The site on this cupin domain-containing protein from Actinomycetota posed a mixed chemical problem: a binder had to accommodate the exposed backbone of a strand, nonpolar side chains and several acidic groups, all close together.

Target sequence: MKFEFVTGAPISEEQALREAAEMGLHAIAYDHQQTEDSEVHFHEFNVNIWLISGEAAFATPDGEIYEAKSGCRLSAPAGWLHQELISPTHRLVLGTNIPASEWTQPIDKTEPGMLRA

Starting nanobody sequence: QVQLQESGGGLVQAGGSLRLSCAASGRTFSDLSMGWFRQAPGKEREFVATISDSGVFTYYTDSVKGRFTISRDNAKNTVYLQMNSLKPDDTAVYYCAANASEVRRLTRASDADYWGQGTQVTVSS

Structure prediction before any mutation:
């Protein structure tokens, strides 16, 4: 699995949750507002994101900045480095291969050694 | 295919203001991220400001923050650069740029798919 980011037609929350279920993912829908740029971090799980409404910005390790809007889909493996950038309120579906009840703290991991060598 | 045409350049005294316009044609304007770059004599073209296709995201180079404002009017297929508190160092040819990708922030000249011909801004002391 590698980082992929694609555009598409707007998708309803209900359809995104169905797609996540068909992929065998643990999925939740929620609103998020990024009020400041995050630290560069990664997660212990694979992520799949459906952007339902609003817009969000993020940066990848190569310095590229993406500005996602409704209908965009993202997938990335555990350990993928990224940075959330200041963004207004947006609604998304997050699907993961590990249920949220099993995630370890901190969820946003910043220990760089496992990704540097 | 997109055509971009800048206007509104000219000569202004330091501390003055100008508003640049860029009219776009040939493609749905609301699908384009738009930006302004500038080039002073003997220098590379540098990023000034960008606005996303929806207008939700704007971004500015540090030297113009608080002085310049980018905006867009999708009904008129036009992007604007309001330049206030102008300094002699702002003297350059200003270029309108567009990115057909719709998802990448337009902050580097290599990101631009389309360019205008440029409009001269000269700030006298």
């Amino acid at each position: 699995m590698k980082f992929e980011f694609v555009t598409g037609a707007p998708i309803s929350e209900e359809q995104a949750l169905r797609e996540a279920a068909e992929m065998g993912l643990h999925a939740i829908a929620y609103d998020h507002q990024q009020t400041e740029d995050s630290e560069v971090h990664f997660h212990e799980f694979n992520v799949n994101i459906w952007l339902i409404s609003g817009e969000a910005a993020f940066a990848t390790p190569d310095g590229e900045i993406y500005e996602a809007k409704s209908g965009c889909r993202l997938s990335a493996p555990a350990g993928w480095l990224h940075q959330e950038l200041i963004s207004p309120t947006h609604r998304l579906v997050l699907g993961t291969n590990i249920p949220a009840s099993e995630w370890t703290q901190p969820i946003d991991k910043t220990e760089p050694g496992m990704l540097r060598a | 295919q997109v055509q971009l045409q800048e206007s509104g350049g000219g000569l202004v005294q330091a501390g003055g203001s100008l508003r640049l316009s860029c009219a776009a044609s040939g493609r749905t304007f609301s699908d384009l991220s738009m930006g302004w770059f500038r080039q002073a004599p003997g220098k590379e073209r540098e990023f000034v400001a960008t606005i996303s296709d929806s207008g939700v995201f704007t971004y500015y180079t540090d030297s113009v923050k608080g002085r310049f404002t980018i905006s867009r009017d999708n009904a008129k297929n036009t992007v604007y650069l309001q330049m206030n508190s102008l300094k002699p160092d702002d003297t350059a040819v200003y270029y309108c740029a567009a990115n057909a990708s719709e998802v990448r922030r337009l902050t580097r000249a290599s990101d631009a798919d389309y360019w205008g011909q440029g409009t001269q801004v000269t700030v006298s002391s």

Both chains were numbered sequentially, without an antibody numbering scheme. All structures and effects described here were computed, and none was measured.

The starting nanobody paired its CDR3 backbone with target I65 and E67, while CDR2 covered the neighboring surface around target E55 and P88. It served as the initial working design.

The first candidate was S54R+F57Y+R108S. In CDR2, S54 had hydrogen-bonded to target E55, and F57 had rested against target E55, A56, A57, E67, S87 and P88. In CDR3, R108 had formed a salt bridge with target E64. Predicted binding was greatly reduced, and no reliable arrangement of the complex emerged. With three contact residues altered together, none could be singled out.

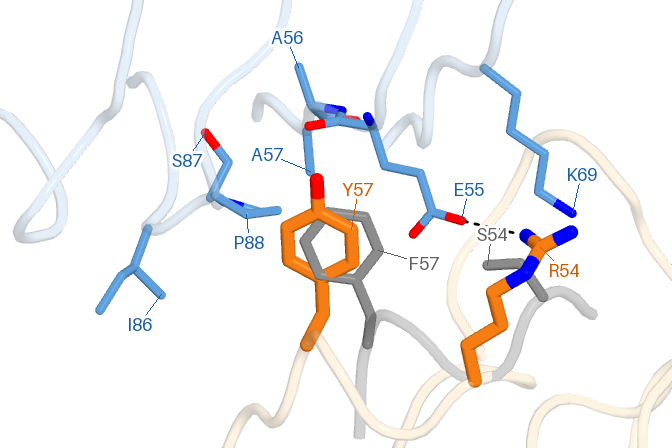
F57Y and S54R near target E55, A56, A57 and P88, with old side chains gray, new ones orange and target residues blue. In every panel, a dashed line is a polar contact in that particular model; a bond that most other predictions lack is treated as absent in the text.

F57K+V103M replaced the same ring along with CDR3 residue V103, which had touched target F5 and T7 and made a backbone hydrogen bond with target E67. Computed binding fell sharply, leaving the pose uncertain. Lysine was plausibly a poor substitute for a flat, nonpolar face.

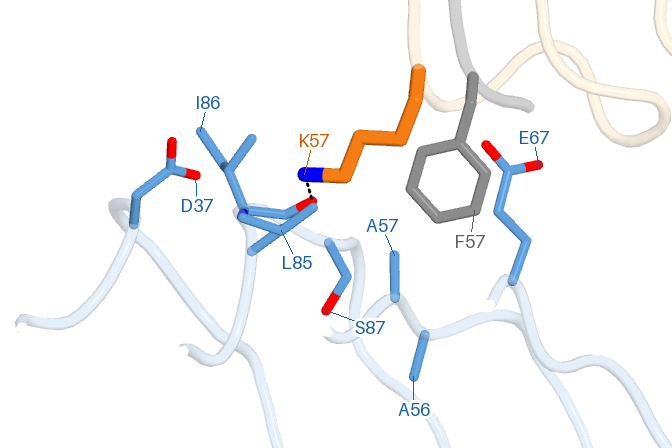
F57K beside target A56, A57 and E67.

S52A+V103M paired that methionine with an edit to CDR2 residue S52, which had only grazed target E67. The pair was predicted to be deleterious, and the nanobody could not be placed reliably. Since S52 made so little contact, suspicion fell on the methionine.

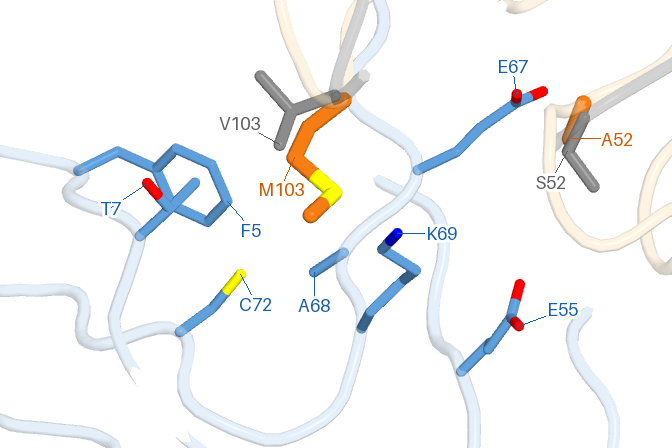
V103M and S52A near target F5, T7 and E67.

In D53S+V103H, CDR2 gave up the salt bridge from D53 to target K69, and a ring replaced the valine beside target F5. These edits were predicted to destabilize the complex severely. No dependable structure showed whether the lost charge or the added bulk mattered more.

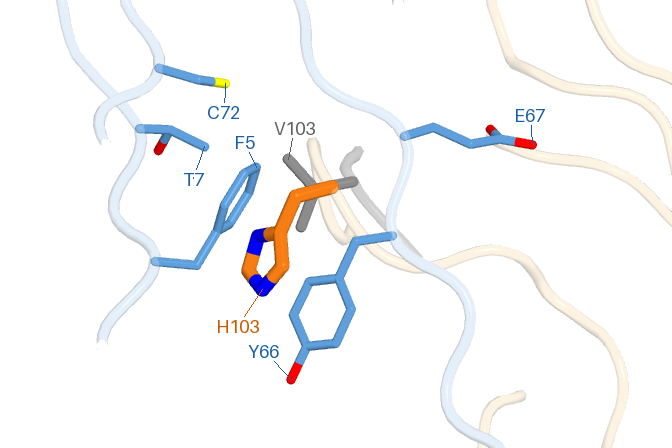
V103H near target F5, T7 and E67.

F57I+E102Y changed the broadly contacting CDR2 ring and CDR3 residue E102, which had brushed target E67 and K69. Computed binding went far down, with the binding mode unresolved. Isoleucine kept the nonpolar character but may have lacked the necessary shape, although the tyrosine could also have interfered.

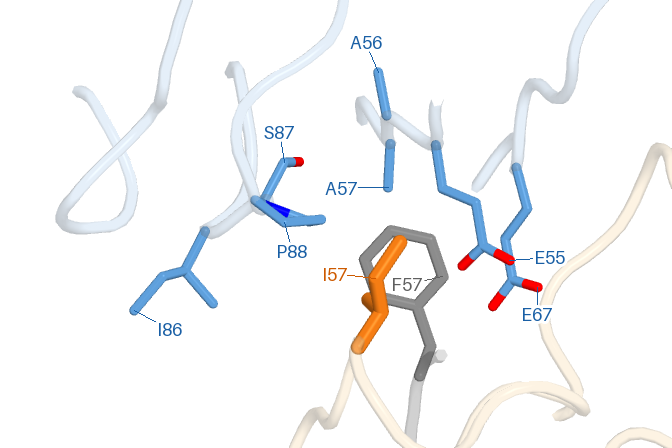
F57I among target E55, A56, A57 and P88.

V103N+T107N altered the valine next to target F5 and T7, together with a CDR3 threonine that had no persistent contact. Predicted binding was improved, and this became the working design. N103 retained the backbone pairing and contact with target F5, touched target A68, and added a hydrogen bond to the backbone of target E67. N107 lightly met target G63 and I65, while binder R104 gained a salt bridge with target E64. A compact amide may have suited the exposed backbone, though neither edit was tested alone.

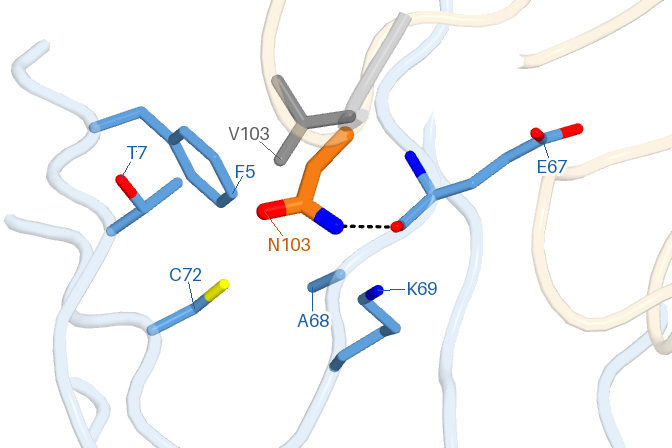
V103N near target F5, E67 and A68.

Next came S30H+R105M+D111L. S30, in CDR1, had no lasting contact. In CDR3, R105 had paired with the backbone of target I65, lain against its side chain and formed a salt bridge with target E67, while D111 had sat near the like-charged target E64. Computed binding went up, and all three edits were carried forward. M105 kept both interactions with target I65, L111 only skimmed target E64, and H30 stayed out of contact. Binder Y59 now lay against target I65 and L85. Relief of repulsion and better nonpolar contact may have outweighed the lost salt bridge, a lost hydrogen bond from binder R104 to target Y66, and the new proximity of binder D53 to the acidic target E67.

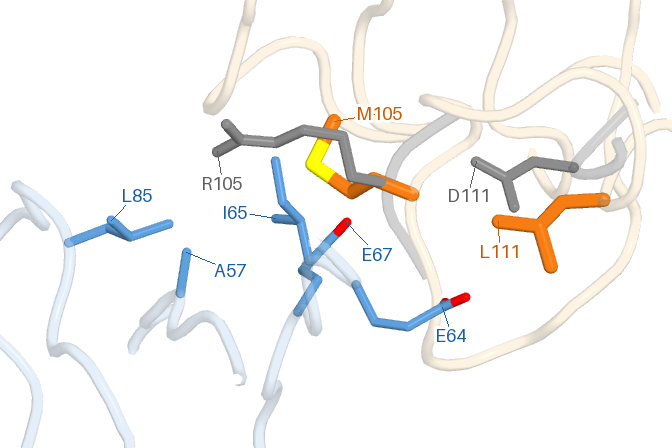
R105M and D111L near target E64, I65 and E67.

F57Y+E102L added a hydroxyl to the CDR2 ring and removed E102, which in the working design hydrogen-bonded to target T7. The combination was predicted to be strongly deleterious and gave no trustworthy pose. The hydroxyl may have been hard to accommodate, but leucine also forfeited a polar contact.

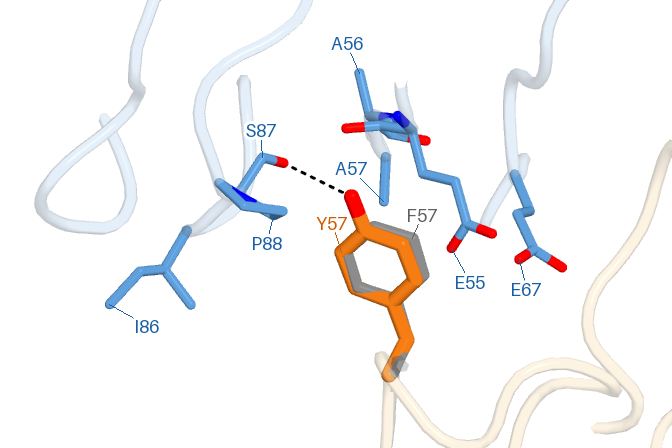
F57Y near target A56, A57, S87 and P88.

F57Y+Y59F+N107Y combined that tyrosine with edits to Y59, the CDR2 neighbor of target I65 and L85, and N107, by then hydrogen-bonded to the backbone of target G63. Predicted binding dropped steeply, and the placement was again uncertain. F57Y was now common to three large losses, which implicated it without isolating it.

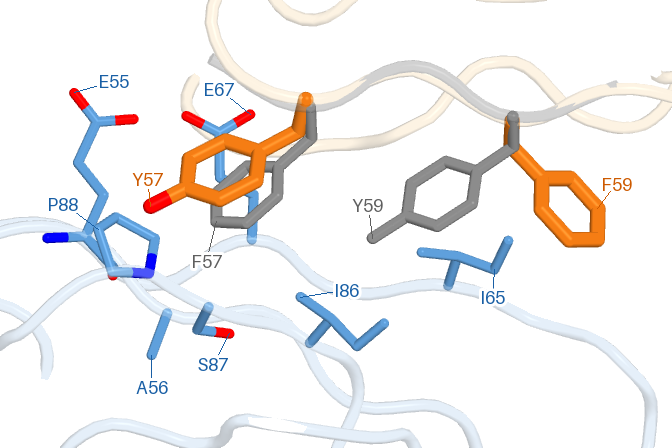
F57Y and Y59F, laid onto the earlier design's pose, near target E55, I65 and P88.

V56R+N103T+M105F involved V56, a CDR2 contact of target E55 and P88; N103, which in this design hydrogen-bonded to the backbone of target F5; and M105, on target I65. A large destabilization was predicted, without a credible complex. Arginine and phenylalanine may have crowded their sites, and threonine perhaps lacked the amide's reach.

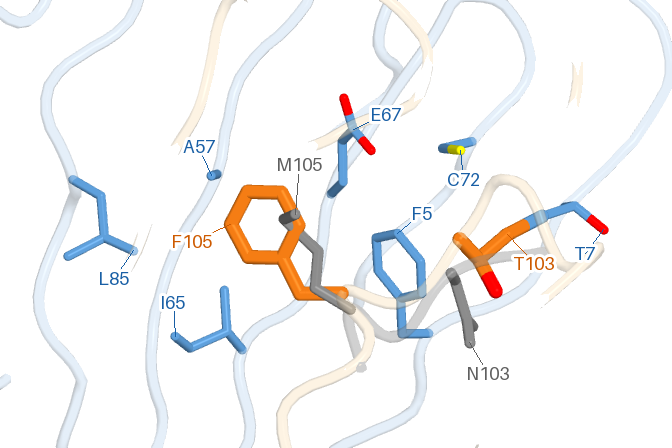
N103T and M105F near target F5, I65 and E67.

F57W+Y59R+N103Y enlarged the ring over target A56 and A57 and replaced the residues contacting target L85 and F5. Computed binding was much lower. W57 hydrogen-bonded to the backbone of target I86 but lost target S87 and P88. R59 formed a salt bridge with target D37, and Y103 touched target F5, T7 and Y66, while binder E102 no longer lay against target T7. The new bonds apparently could not compensate for the altered fit.

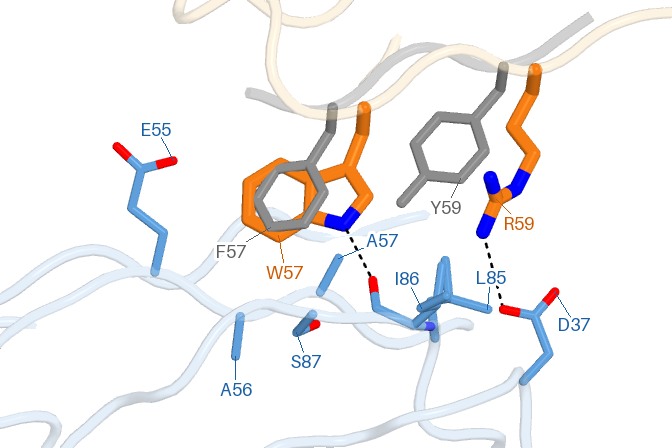
F57W and Y59R near target D37, A57, L85 and I86.

E102S+R104W removed the side chain bonded to target T7 and the arginine that paired with target E64 and leaned on target Y66. Predicted binding was greatly reduced, with no well-defined pose. Losing a positive charge beside an acidic residue was a plausible cause.

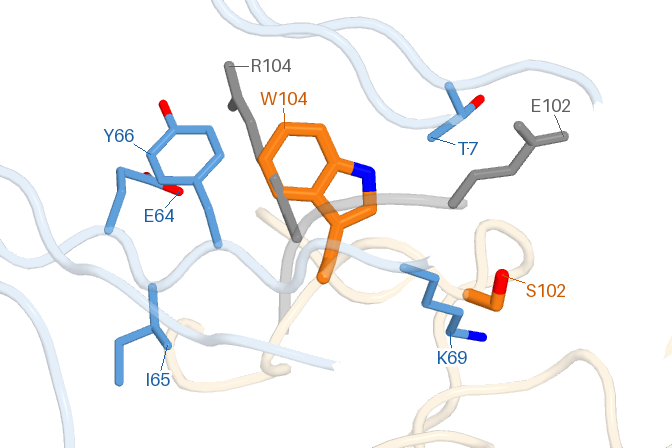
R104W and E102S, laid onto the earlier design's pose, near target T7, E64 and Y66.

N103R+L111Q exchanged the amide at target F5 and the leucine marginally touching target E64. These edits were predicted to destabilize the complex substantially. R103 kept the pairing with target E67 but lost the hydrogen bond to the backbone of target F5, while Q111 gained one to target E64. These modest differences did not readily explain so large an effect.

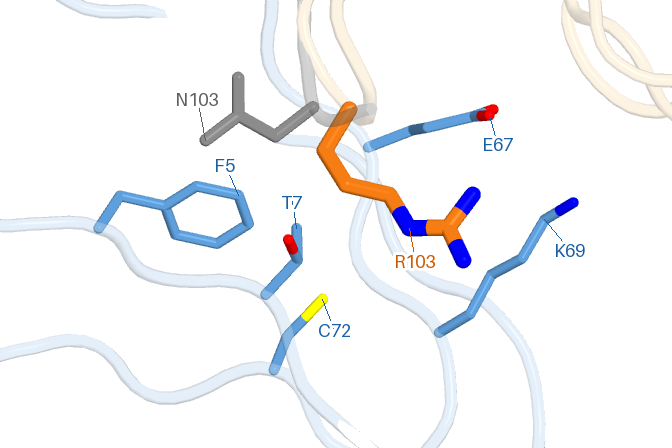
N103R near target F5, T7 and E67.

D53S+E102S removed two carboxylates: D53 had paired with target K69 but lain close to target E67, and E102 had bonded to target T7. The pair was predicted to be beneficial and entered the working design. S53 hydrogen-bonded to target E67 and K69, while S102 made only slight contacts. Binder S52 and S54 also bonded to target E67, with S54 leaving target E55. Neutral donors had probably replaced repulsion with a hydrogen-bond network. Both edits had appeared in earlier losses, which suggested that their partners there, V103H and R104W, or the surrounding sequence had been responsible.

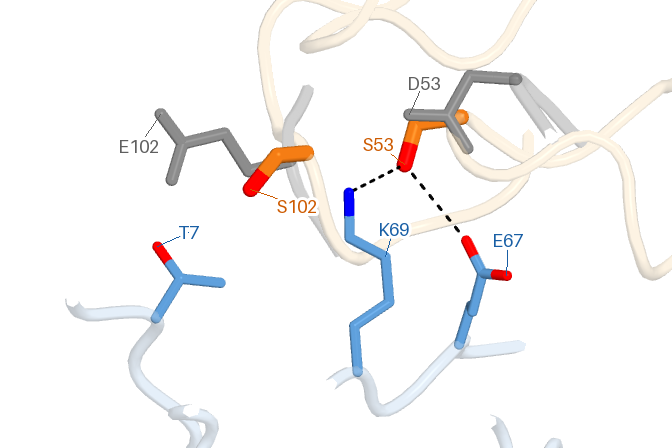
D53S and E102S near target T7, E67 and K69.

F57R+L111F replaced the ring spanning target A56, A57 and P88 and the leucine at the margin of target E64. Computed binding went down sharply, and no convincing pose remained. Despite the nearby acids, arginine seemed unable to stand in for phenylalanine, although F111 may have contributed.

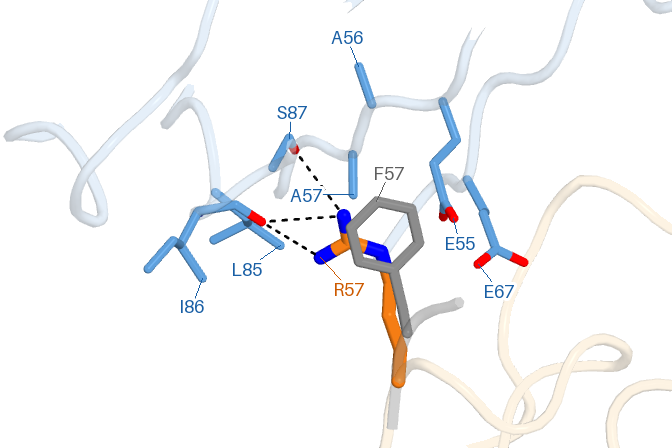
F57R near target E55, A57 and E67.

The best design overall carried S30H+D53S+E102S+V103N+R105M+T107N+D111L. Its predicted binding was greatly improved over the start, and its interface was modelled with confidence.

Final sequence: QVQLQESGGGLVQAGGSLRLSCAASGRTFHDLSMGWFRQAPGKEREFVATISSSGVFTYYTDSVKGRFTISRDNAKNTVYLQMNSLKPDDTAVYYCAANASSNRMLNRASLADYWGQGTQVTVSS

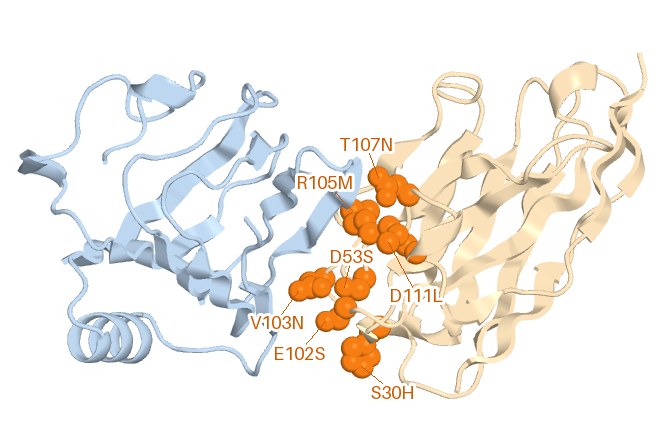
The final complex, with the target pale blue, the binder pale orange and side chains differing from the start shown as orange spheres.

Taken together, the predictions favored a binder whose backbone at positions 103 and 105 paired with target E67 and I65. They favored asparagine at 103 and 107, methionine at 105 and tyrosine at 59 against target I65, and valine at 56 and phenylalanine at 57 beside target P88. The acids called for different partners: serines at 52 to 54 for target E67, and arginines at 104 and 108 for target E64. The features to avoid were carboxylates near those two acids, bulky side chains at 103, and any of the tested replacements for F57, although each of these inferences rested on edits made in combination.